# Designing an antibody Fv against a Vibrio Cro/Cl family regulator

The target is a Cro/Cl family transcriptional regulator from Vibrio: MNKLREFLNGLSPIDQSQFATDCGTTIASLRTAISKKSKLGAALCMKIEVQSHQKVTRLDLLSTTDCLAIWPNEFNRSNLELNL

The starting Fv, with its heavy and light chains each numbered sequentially, is: VH: EVQLVESGAEVKKPGASVKVSCKASGYNFTVGQIHWVRQAPGQRLEWMGWINPDLDITKYSQKFQDRVTITRDTSASTAYMELSSLRSEDTAIYYCARYVVYLDDDTESGETIDEWYWGQGTLVTVSS VL: QSALTQPASVSGSPGQSITISCTGTSSDVGSLNYVSWFQQHPGKAPKLMLYDVSKRPSGVSSRFSGSKSGNTASLTISGLQAEDEADYYCSSLTISSKLVFGGGTKLTVL

In silico complex, binder last:
């Protein structure tokens, strides 16, 4: 969540809103989720990675355990364990 | 403490170019925008453009878009503004300024705080 | 891009209230809530006094307040003090992610 916060803080308020819209959500929803440290849904995390051009990744937004559970074909256990 | 330190005053002839630097310290340089704003003696503030240092994305005022180039060097935490084809009416103080919108960490409401931090200004004098 | 329209000057006596207007268009002040106000004393860089129409930064006196109606934003200074004598600039983001300043207002405290 800190990476998402820093990424958004680099954008004007208008560009923050456009980014949120491009991710299929609202900037108010993203700000509230960051502020409350809420877990984001898998689809939203993927959209954030795509729309940020990988400046914010799914591993920046979700735990290693969650990424393994949601995307088992993209995150192999050996590779993630080496990174832990 | 956030600081923006601009390069020293410049004296230029008409037709030359000037490049003003803005060295940032006290924060993560990639967070926020750097704006360039000028003020001729006794005149109003004029917005020239901004850069997002992380994405290397720029926006320019229509008035200046053909003559201004804003760049950055993230390894030096420094932004630059270059103005070409100088005229006497370009004589002004040139400010760099950081604009950032933070989430208020003390609430869970999603409220934001705007901050502006200004450099000391760089006097550019254009005379024949 | 046209500057936002401000009165060239306003004046008031100590203890009074004054209001400075800032008129833009539907592409900035009218459609967005990203209006800021800056105070500038002679020889100094601008200082942020208000943002998002009416929000005060930490350390700015509650004597400064802001509002917006249609294409016009307003800065109100209550309990006017000698140190409030300065130039005041409004600014707005535009729908194209640019910034525009007003022409500035010289506040004189008599």
């Amino acid at each position: 969540m800190n990476k998402l916060r820093e990424f958004l803080n680099g954008l004007s308020p208008i560009d923050q809103s456009q980014f949120a819209t491009d991710c299929g959500t609202t900037i108010a929803s993203l700000r509230t989720a960051i502020s409350k440290k809420s877990k984001l849904g898998a689809a939203l995390c993927m959209k954030i990675e795509v729309q940020s051009h990988q400046k914010v990744t799914r591993l920046d937004l979700l735990s290693t355990t969650d990424c393994l559970a949601i995307w088992p074909n993209e995150f192999n256990r050996s590779n993630l364990e080496l990174n832990l | 403490e956030v600081q923006l330190v601009e390069s020293g005053a410049e004296v230029k002839k008409p037709g030359a170019s000037v490049k003003v630097s803005c060295k940032a310290s006290g924060y993560n340089f990639t967070v926020g925008q750097i704006h360039w704003v000028r003020q001729a003696p006794g005149q109003r503030l004029e917005w020239m453009g901004w850069i997002n240092p992380d994405l290397d994305i720029t926006k320019y005022s229509q008035k200046f878009q053909d003559r201004v180039t804003i760049t950055r060097d993230t390894s030096a935490s420094t932004a630059y503004m270059e103005l070409s084809s100088l005229r006497s009416e370009d004589t002004a103080i040139y400010y760099c300024a950081r604009y950032v919108v933070y989430l208020d960490d003390d609430t869970e409401s999603g409220e934001t705080i705007d901050e502006w931090y200004w450099g000391q200004g760089t006097l550019v004098t254009v005379s024949s | 891009q046209s500057a936002l329209t401000q009165p060239a000057s306003v004046s008031g006596s100590p203890g009074q209230s004054i209001t400075i207007s800032c008129t833009g268009t539907s592409s900035d002040v009218g459609s967005l809530n990203y209006v800021s106000w800056f105070q500038q004393h002679p020889g100094k860089a601008p200082k942020l006094m208000l943002y998002d129409v009416s929000k005060r930064p930490s350390g700015v006196s509650s004597r400064f307040s802001g509002s917006k109606s249609g294409n016009t934003a307003s800065l109100t200074i209550s309990g006017l003090q000698a140190e409030d004598e300065a130039d005041y600039y409004c600014s707005s983001l535009t729908i194209s992610s640019k910034l525009v300043f007003g022409g500035g207002t010289k506040l004189t405290v008599l």

Every structure and binding outcome here is a computed prediction; none has been measured.

## 1. What do heavy D54N and Y102R do to the starting design?

Predicted affinity increases, and this pair of mutations gives us the template, the design on which later steps build. Heavy D54 forms a salt bridge with target K55; the neutral asparagine stays against that lysine, with a backbone hydrogen bond instead. Heavy R102 packs against target N9, which the tyrosine only grazed.

Nearby, heavy V101 and L103 gain backbone hydrogen bonds to target Q16 and N9, respectively, and L103 trades target R5 for S35. A better-seated CDR-H3 may explain the gain, though we cannot credit either mutation alone.

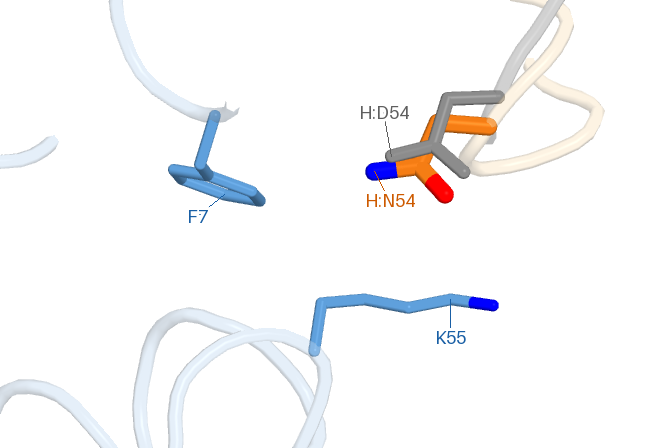
Heavy D54N beside target F7 and K55, with the old side chain gray, the new one orange and target residues blue. Here and below, any dashes link polar atoms that lie close in one sampled model; the text follows the consensus of the predictions, so the two can differ.

## 2. How does the template respond to heavy N28Y, W50N and G110H?

The modelled interaction gets weaker, so the template stays. Heavy H110 hydrogen-bonds to target T32, which glycine hardly reached, and heavy K59 gains a salt bridge to target D15. Against that, heavy V31 leaves target N9, and heavy T107 loses its backbone hydrogen bond to target S35. Heavy position 28 remains marginal, while W50N gives up a faint contact with target D15. New polar contacts do not guarantee a gain.

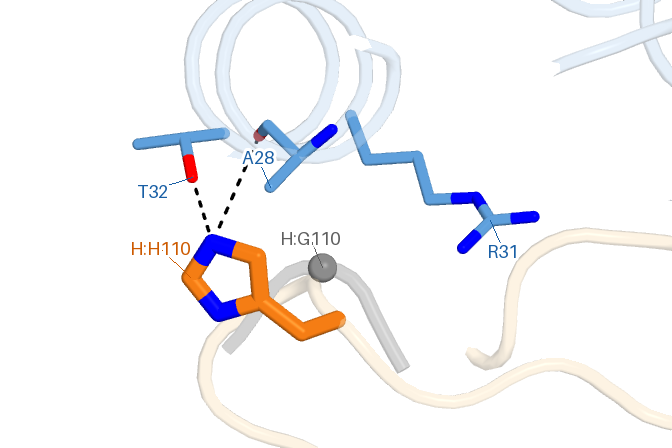
Heavy G110H with target A28, R31 and T32.

## 3. What follows from heavy N54L, T112S and I113T?

Predicted binding is much weaker, and we keep none of them. Heavy L54 merely brushes target K55, without the asparagine's backbone hydrogen bond. Serine, a methyl group smaller than heavy T112, nearly loses target R31, and heavy V101 no longer bonds to target Q16. Heavy position 113 has no stable contact either way. The loosening in both CDR-H2 and CDR-H3 probably accounts for the drop.

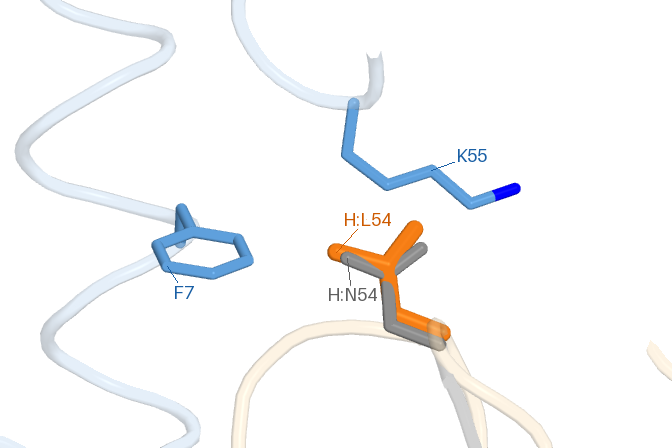
Heavy N54L with target F7 and K55.

## 4. Where do heavy V101N and G110I take us?

Together they are predicted to stabilize the complex, and both enter the template. Heavy N101 keeps valine's packing on target P13 and its backbone bond to Q16, adding a side-chain hydrogen bond to Q16 and a backbone one to target R31. Heavy I110 rests against target R31 and T32, where glycine had no side chain to offer. These additions apparently outweigh the contacts that heavy L103 and T107 lose with target S35.

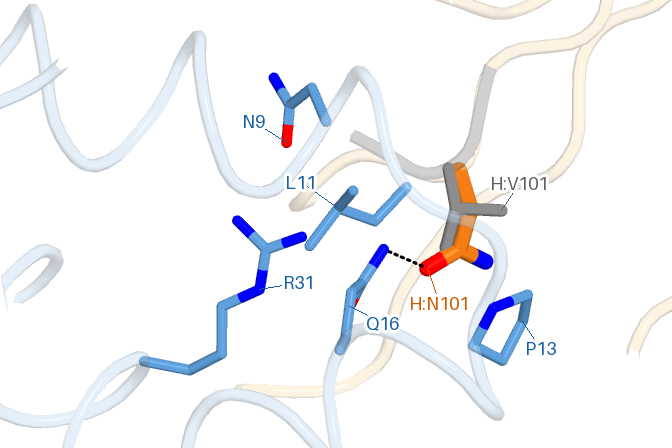
Heavy V101N among target N9, L11, P13, Q16 and R31.

## 5. What if we make heavy V31R, N101V and L103Q?

The variant is far inferior by the score, with no reliable binding pose, and is dropped. In the template, heavy V31 lies against target E6 and N9, heavy N101 bonds to target Q16, and heavy L103 leans on target R31. Valine at heavy 101 gave a bound pose earlier, so suspicion falls more on the bulky arginine or the polar glutamine.

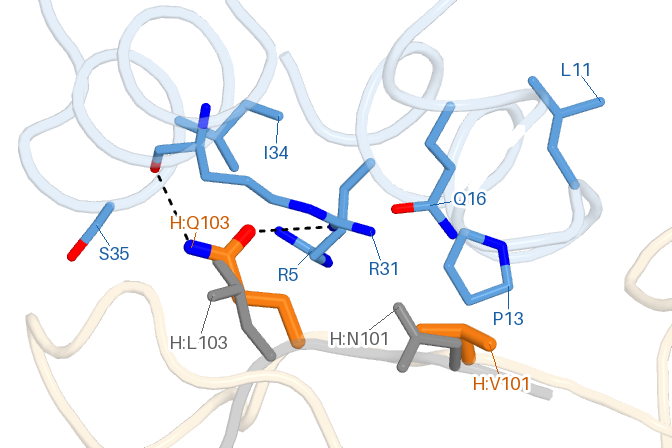
Heavy N101V and L103Q near target R5, P13, Q16, R31, I34 and S35.

## 6. How much do heavy N28T, heavy Q33G and light I95L matter?

Predicted affinity decreases sharply, and no convincing pose emerges; the template stands. Yet the original residues only skim the target: heavy N28 at E6, heavy Q33 at G10 through S12, and light I95 at I14. The contacts do not explain this result, although glycine might make CDR-H1 too flexible.

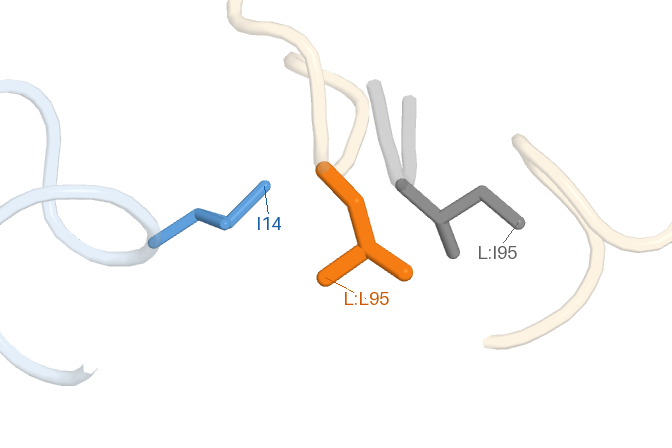
Light I95L beside target I14, with the variant overlaid on the template's pose.

## 7. What is the effect of heavy L103Y with light S97Q?

This pair is predicted to destabilize the complex greatly and is set aside. Heavy Y103 still packs on target R31. Light Q97 keeps serine's hydrogen bonds to target S12 and D15 and adds contact with I14, while heavy N28 gains a bond to target E6. The visible loss is heavy I110's packing on target R31. Perhaps the aromatic ring crowds that region, but the contacts hardly explain so large a fall.

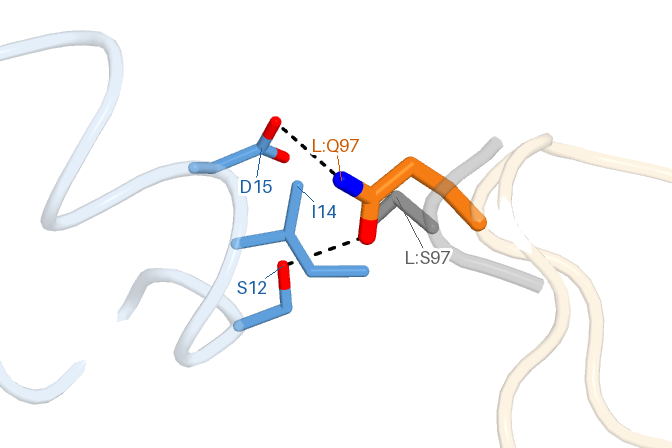
Light S97Q with target S12, I14 and D15.

## 8. What happens with heavy N52D and light Y34S?

The modelled interaction gets far weaker, with no trustworthy pose, so we keep the template. Heavy N52 hydrogen-bonds to the backbone of target G10; aspartate has a similar shape but lacks the amide's hydrogen donor. Light Y34 covers target P13 and I14, a nonpolar patch that serine is probably too small to shield. Either change could be responsible.

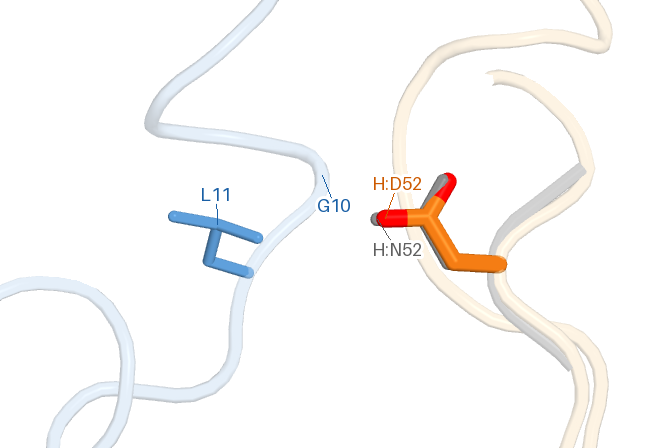
Heavy N52D near target G10 and L11, superimposed on the template's pose.

## 9. How do heavy L55Y and light T94S fare?

Predicted binding is much weaker, and neither is retained. Heavy L55 packs against target F7; tyrosine does too, and also reaches target K55. Light position 94 only grazes target I14, before and after. Nothing in these contacts accounts for the decline.

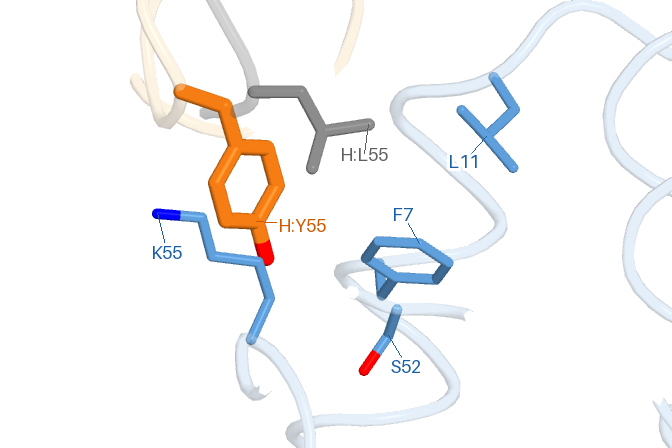
Heavy L55Y with target F7, L11, S52 and K55.

## 10. What comes of heavy I110W, light L93I and light I95N?

The design is inferior by the score, leaving the template in place. Heavy W110 keeps target R31 but exchanges T32 for A28. Light I93 holds target P13 yet loses I14, suggesting that leucine's branching fits better. Light position 95 remains peripheral. Both rings tried at heavy 110 belong to lower-ranked designs, so a compact aliphatic group may suit it best.

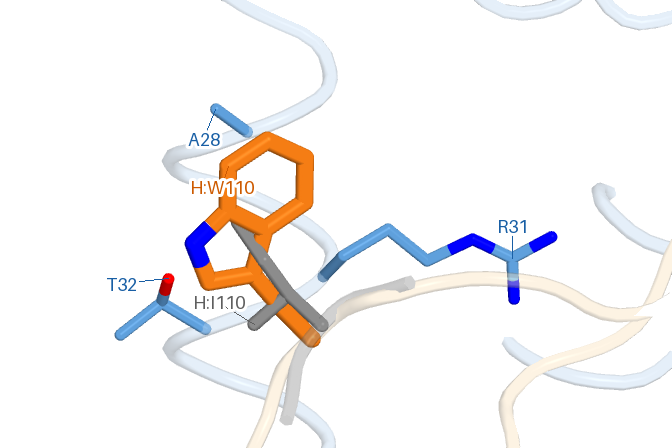
Heavy I110W with target A28, R31 and T32.

## 11. What should we expect from heavy N52Y and R102D?

Predicted affinity decreases steeply, no dependable pose is found, and both are discarded. Tyrosine puts a large ring where heavy N52 bonds to the backbone of target G10. Aspartate shortens heavy R102, which lies against target N9, and reverses its charge. Either could plausibly unseat the loops from this stretch of target helix.

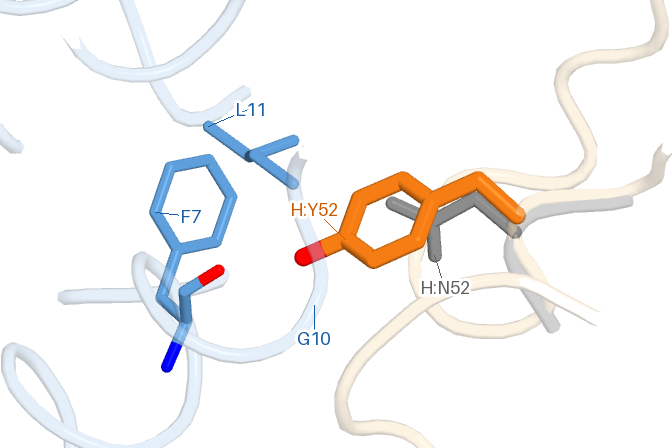
Heavy N52Y near target F7, G10 and L11, placed on the template's pose.

## 12. What do arginines do, as heavy N101R and light L93R?

They are predicted to destabilize the complex severely, leaving its pose uncertain; the template is unchanged. Heavy N101 and light L93 both sit against target P13, the former also bonding to Q16 and the latter covering I14. Long, charged side chains probably find too little room around this largely nonpolar patch.

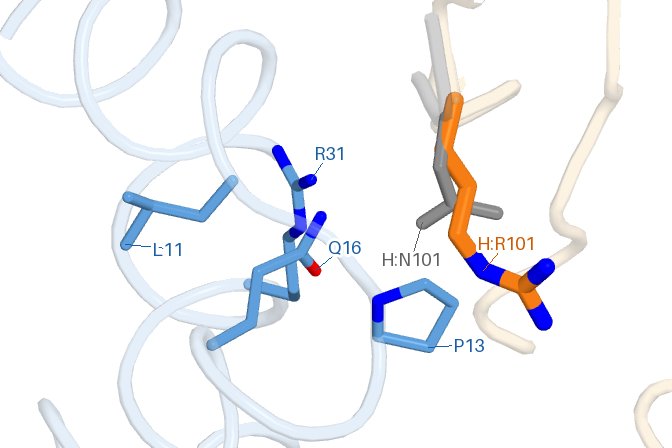
Heavy N101R near target L11, P13, Q16 and R31, overlaid on the template's pose.

## 13. How does binding change with heavy Q33H, R102Q and L103Y?

The modelled interaction gets much weaker, so none carries forward. Heavy H33, unlike the loosely touching glutamine, bonds to the backbone of target G10 and packs on S12. Heavy Q102 retains target N9, and heavy Y103 adds target S35 to R31. However, heavy N101 loses its backbone bond to target Q16, and light S97 its bond to target S12. The bulkier rings may gain contacts by displacing their neighbours.

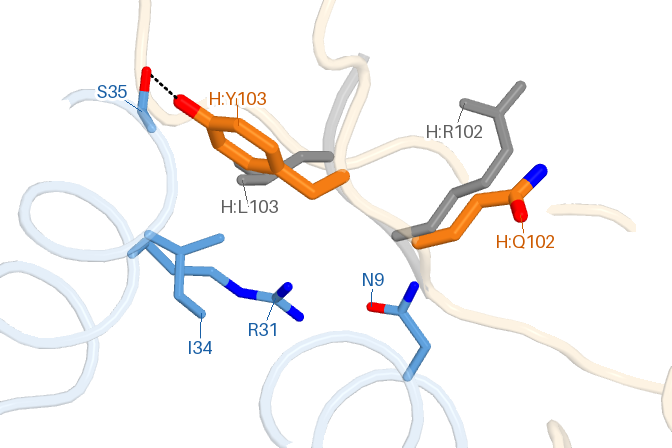
Heavy L103Y and R102Q with target N9, R31, I34 and S35.

## 14. What about heavy V100I, light Y34F and light S97Y?

This combination is far inferior by the score and yields no credible pose, so we leave it. Heavy V100, against target N9, grows by a carbon, and light Y34, over target P13 and I14, sheds its hydroxyl. The largest change puts a ring where light S97 bonds to target S12 and D15. Crowding there is plausible, though untested on its own.

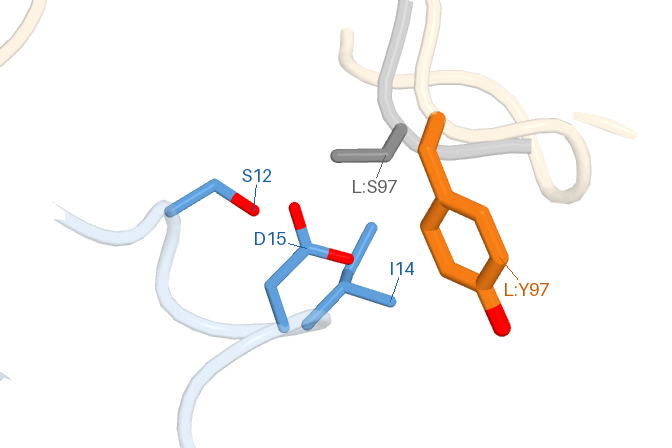
Light S97Y near target S12, I14 and D15, superimposed on the template's pose.

## 15. What results from heavy N54R and L103I?

Predicted binding is weaker, and the template holds. Heavy R54 abandons target K55 to pack on F7 and form a salt bridge with E6. Heavy I103, like leucine, contacts target R31. Heavy N28 gains a bond to target E6, and light L32 and L93 gain packing on target I14 and S12, respectively. As in step 3, losing the backbone bond to target K55 accompanies a decline, which suggests that it matters.

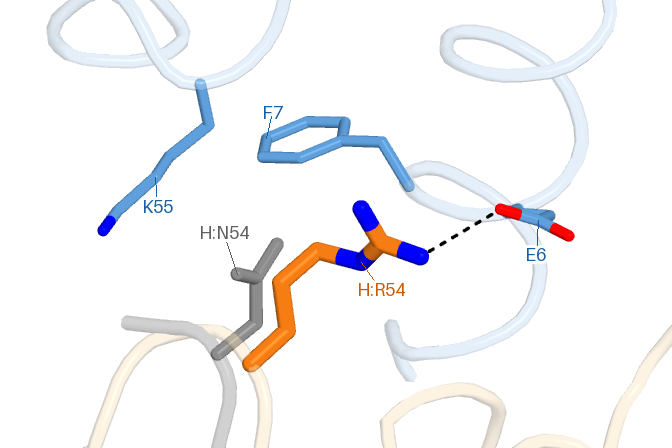
Heavy N54R with target E6, F7 and K55.

## 16. What do heavy L103M, D106E and S109P bring?

Predicted affinity increases, and all three join the template. Where leucine packed only on target R31, heavy M103 reaches target R5, R31, I34 and S35. Its flexible, unbranched chain seems to follow this surface better than branched, aromatic or polar alternatives. Heavy D105 also gains a hydrogen bond to target S35. Heavy positions 106 and 109 have no lasting target contact before or after, but proline may stiffen the loop, so the credit cannot go to methionine alone.

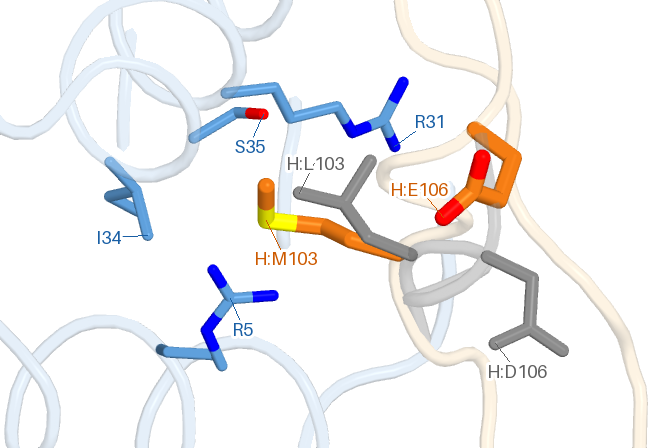
Heavy L103M and D106E with target R5, R31, I34 and S35.

## 17. How does the complex respond to heavy V31G, Y99R and D105Y?

The modelled interaction gets far weaker and the pose becomes unreliable; we keep the template. Glycine removes the side chain that heavy V31 sets against target E6 and N9. Arginine replaces the ring of heavy Y99 on target S12 and P13. Tyrosine cannot reproduce heavy D105's salt bridge to target R5. Any of these could contribute.

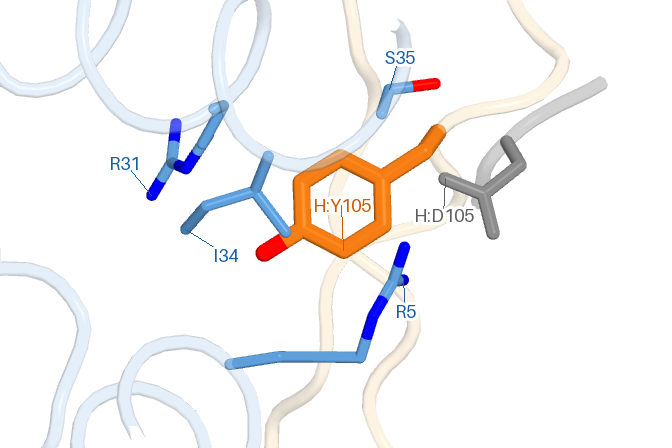
Heavy D105Y near target R5, R31, I34 and S35, placed on the template's pose.

## 18. What happens under heavy N52Y, heavy E108F and light Y34L?

They are predicted to destabilize the complex substantially and are not adopted. Heavy Y52 packs on target G10 and L11 but lacks asparagine's backbone hydrogen bond. Light L34 still covers target P13 and I14, while light L93 loses P13 and light S97 its bond to target S12. Heavy position 108 stays marginal at target K36. Extra packing appears a poor substitute for the bond to target G10.

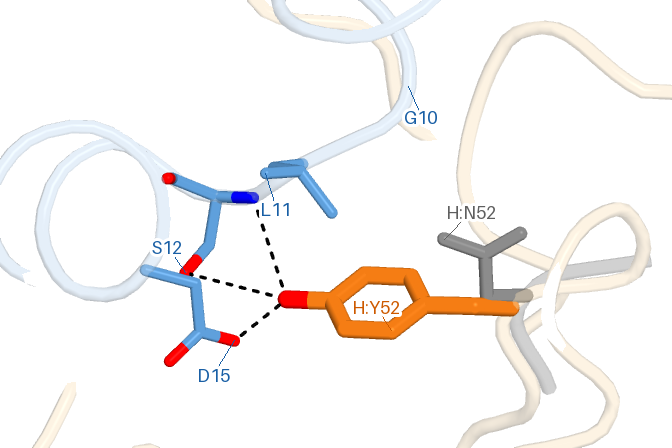
Heavy N52Y with target G10, L11, S12 and D15.

## What does this target want from a binder?

The best design comes from step 16 and carries heavy D54N, V101N, Y102R, L103M, D106E, S109P and G110I. Its predicted binding is much stronger than the starting design's, with a confidently modelled interface.

Its sequence is: VH: EVQLVESGAEVKKPGASVKVSCKASGYNFTVGQIHWVRQAPGQRLEWMGWINPNLDITKYSQKFQDRVTITRDTSASTAYMELSSLRSEDTAIYYCARYVNRMDDETEPIETIDEWYWGQGTLVTVSS VL: QSALTQPASVSGSPGQSITISCTGTSSDVGSLNYVSWFQQHPGKAPKLMLYDVSKRPSGVSSRFSGSKSGNTASLTISGLQAEDEADYYCSSLTISSKLVFGGGTKLTVL

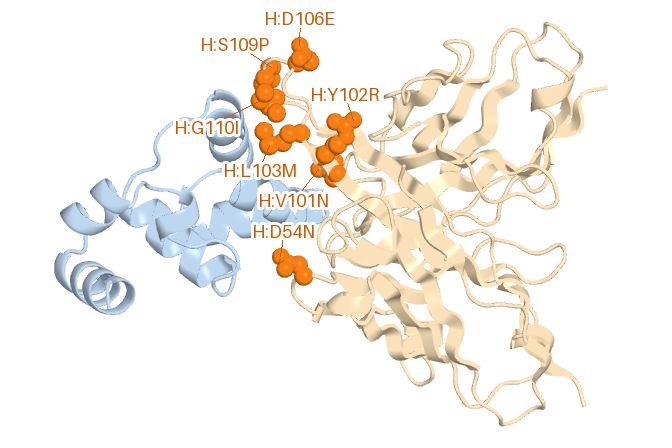
The final complex, with the target pale blue, the binder pale orange and side chains changed from the start as orange spheres.

Because mutations came in groups, preferences at single positions remain inferences. The predictions favor covering target P13 and I14 with aromatic and aliphatic side chains: heavy Y99, light Y34 and light L93. Around this patch they favor small polar partners, with heavy N52 bonding to target G10, heavy N54 to K55, heavy N101 to Q16, and light S97 to S12 and D15. Heavy V31, V100 and L55 supply compact packing along target E6, N9 and F7.

Around target R5 and R31 through S35, the predictions favor flexible methionine at heavy 103, an acid at heavy 105, and branched side chains at heavy 110 and 112. They disfavor rings at heavy 52, 103 and 110, enlargement of light S97, and arginine beside target P13. Above all, they favor adding packing while preserving the hydrogen bonds around target G10 to Q16 and K55.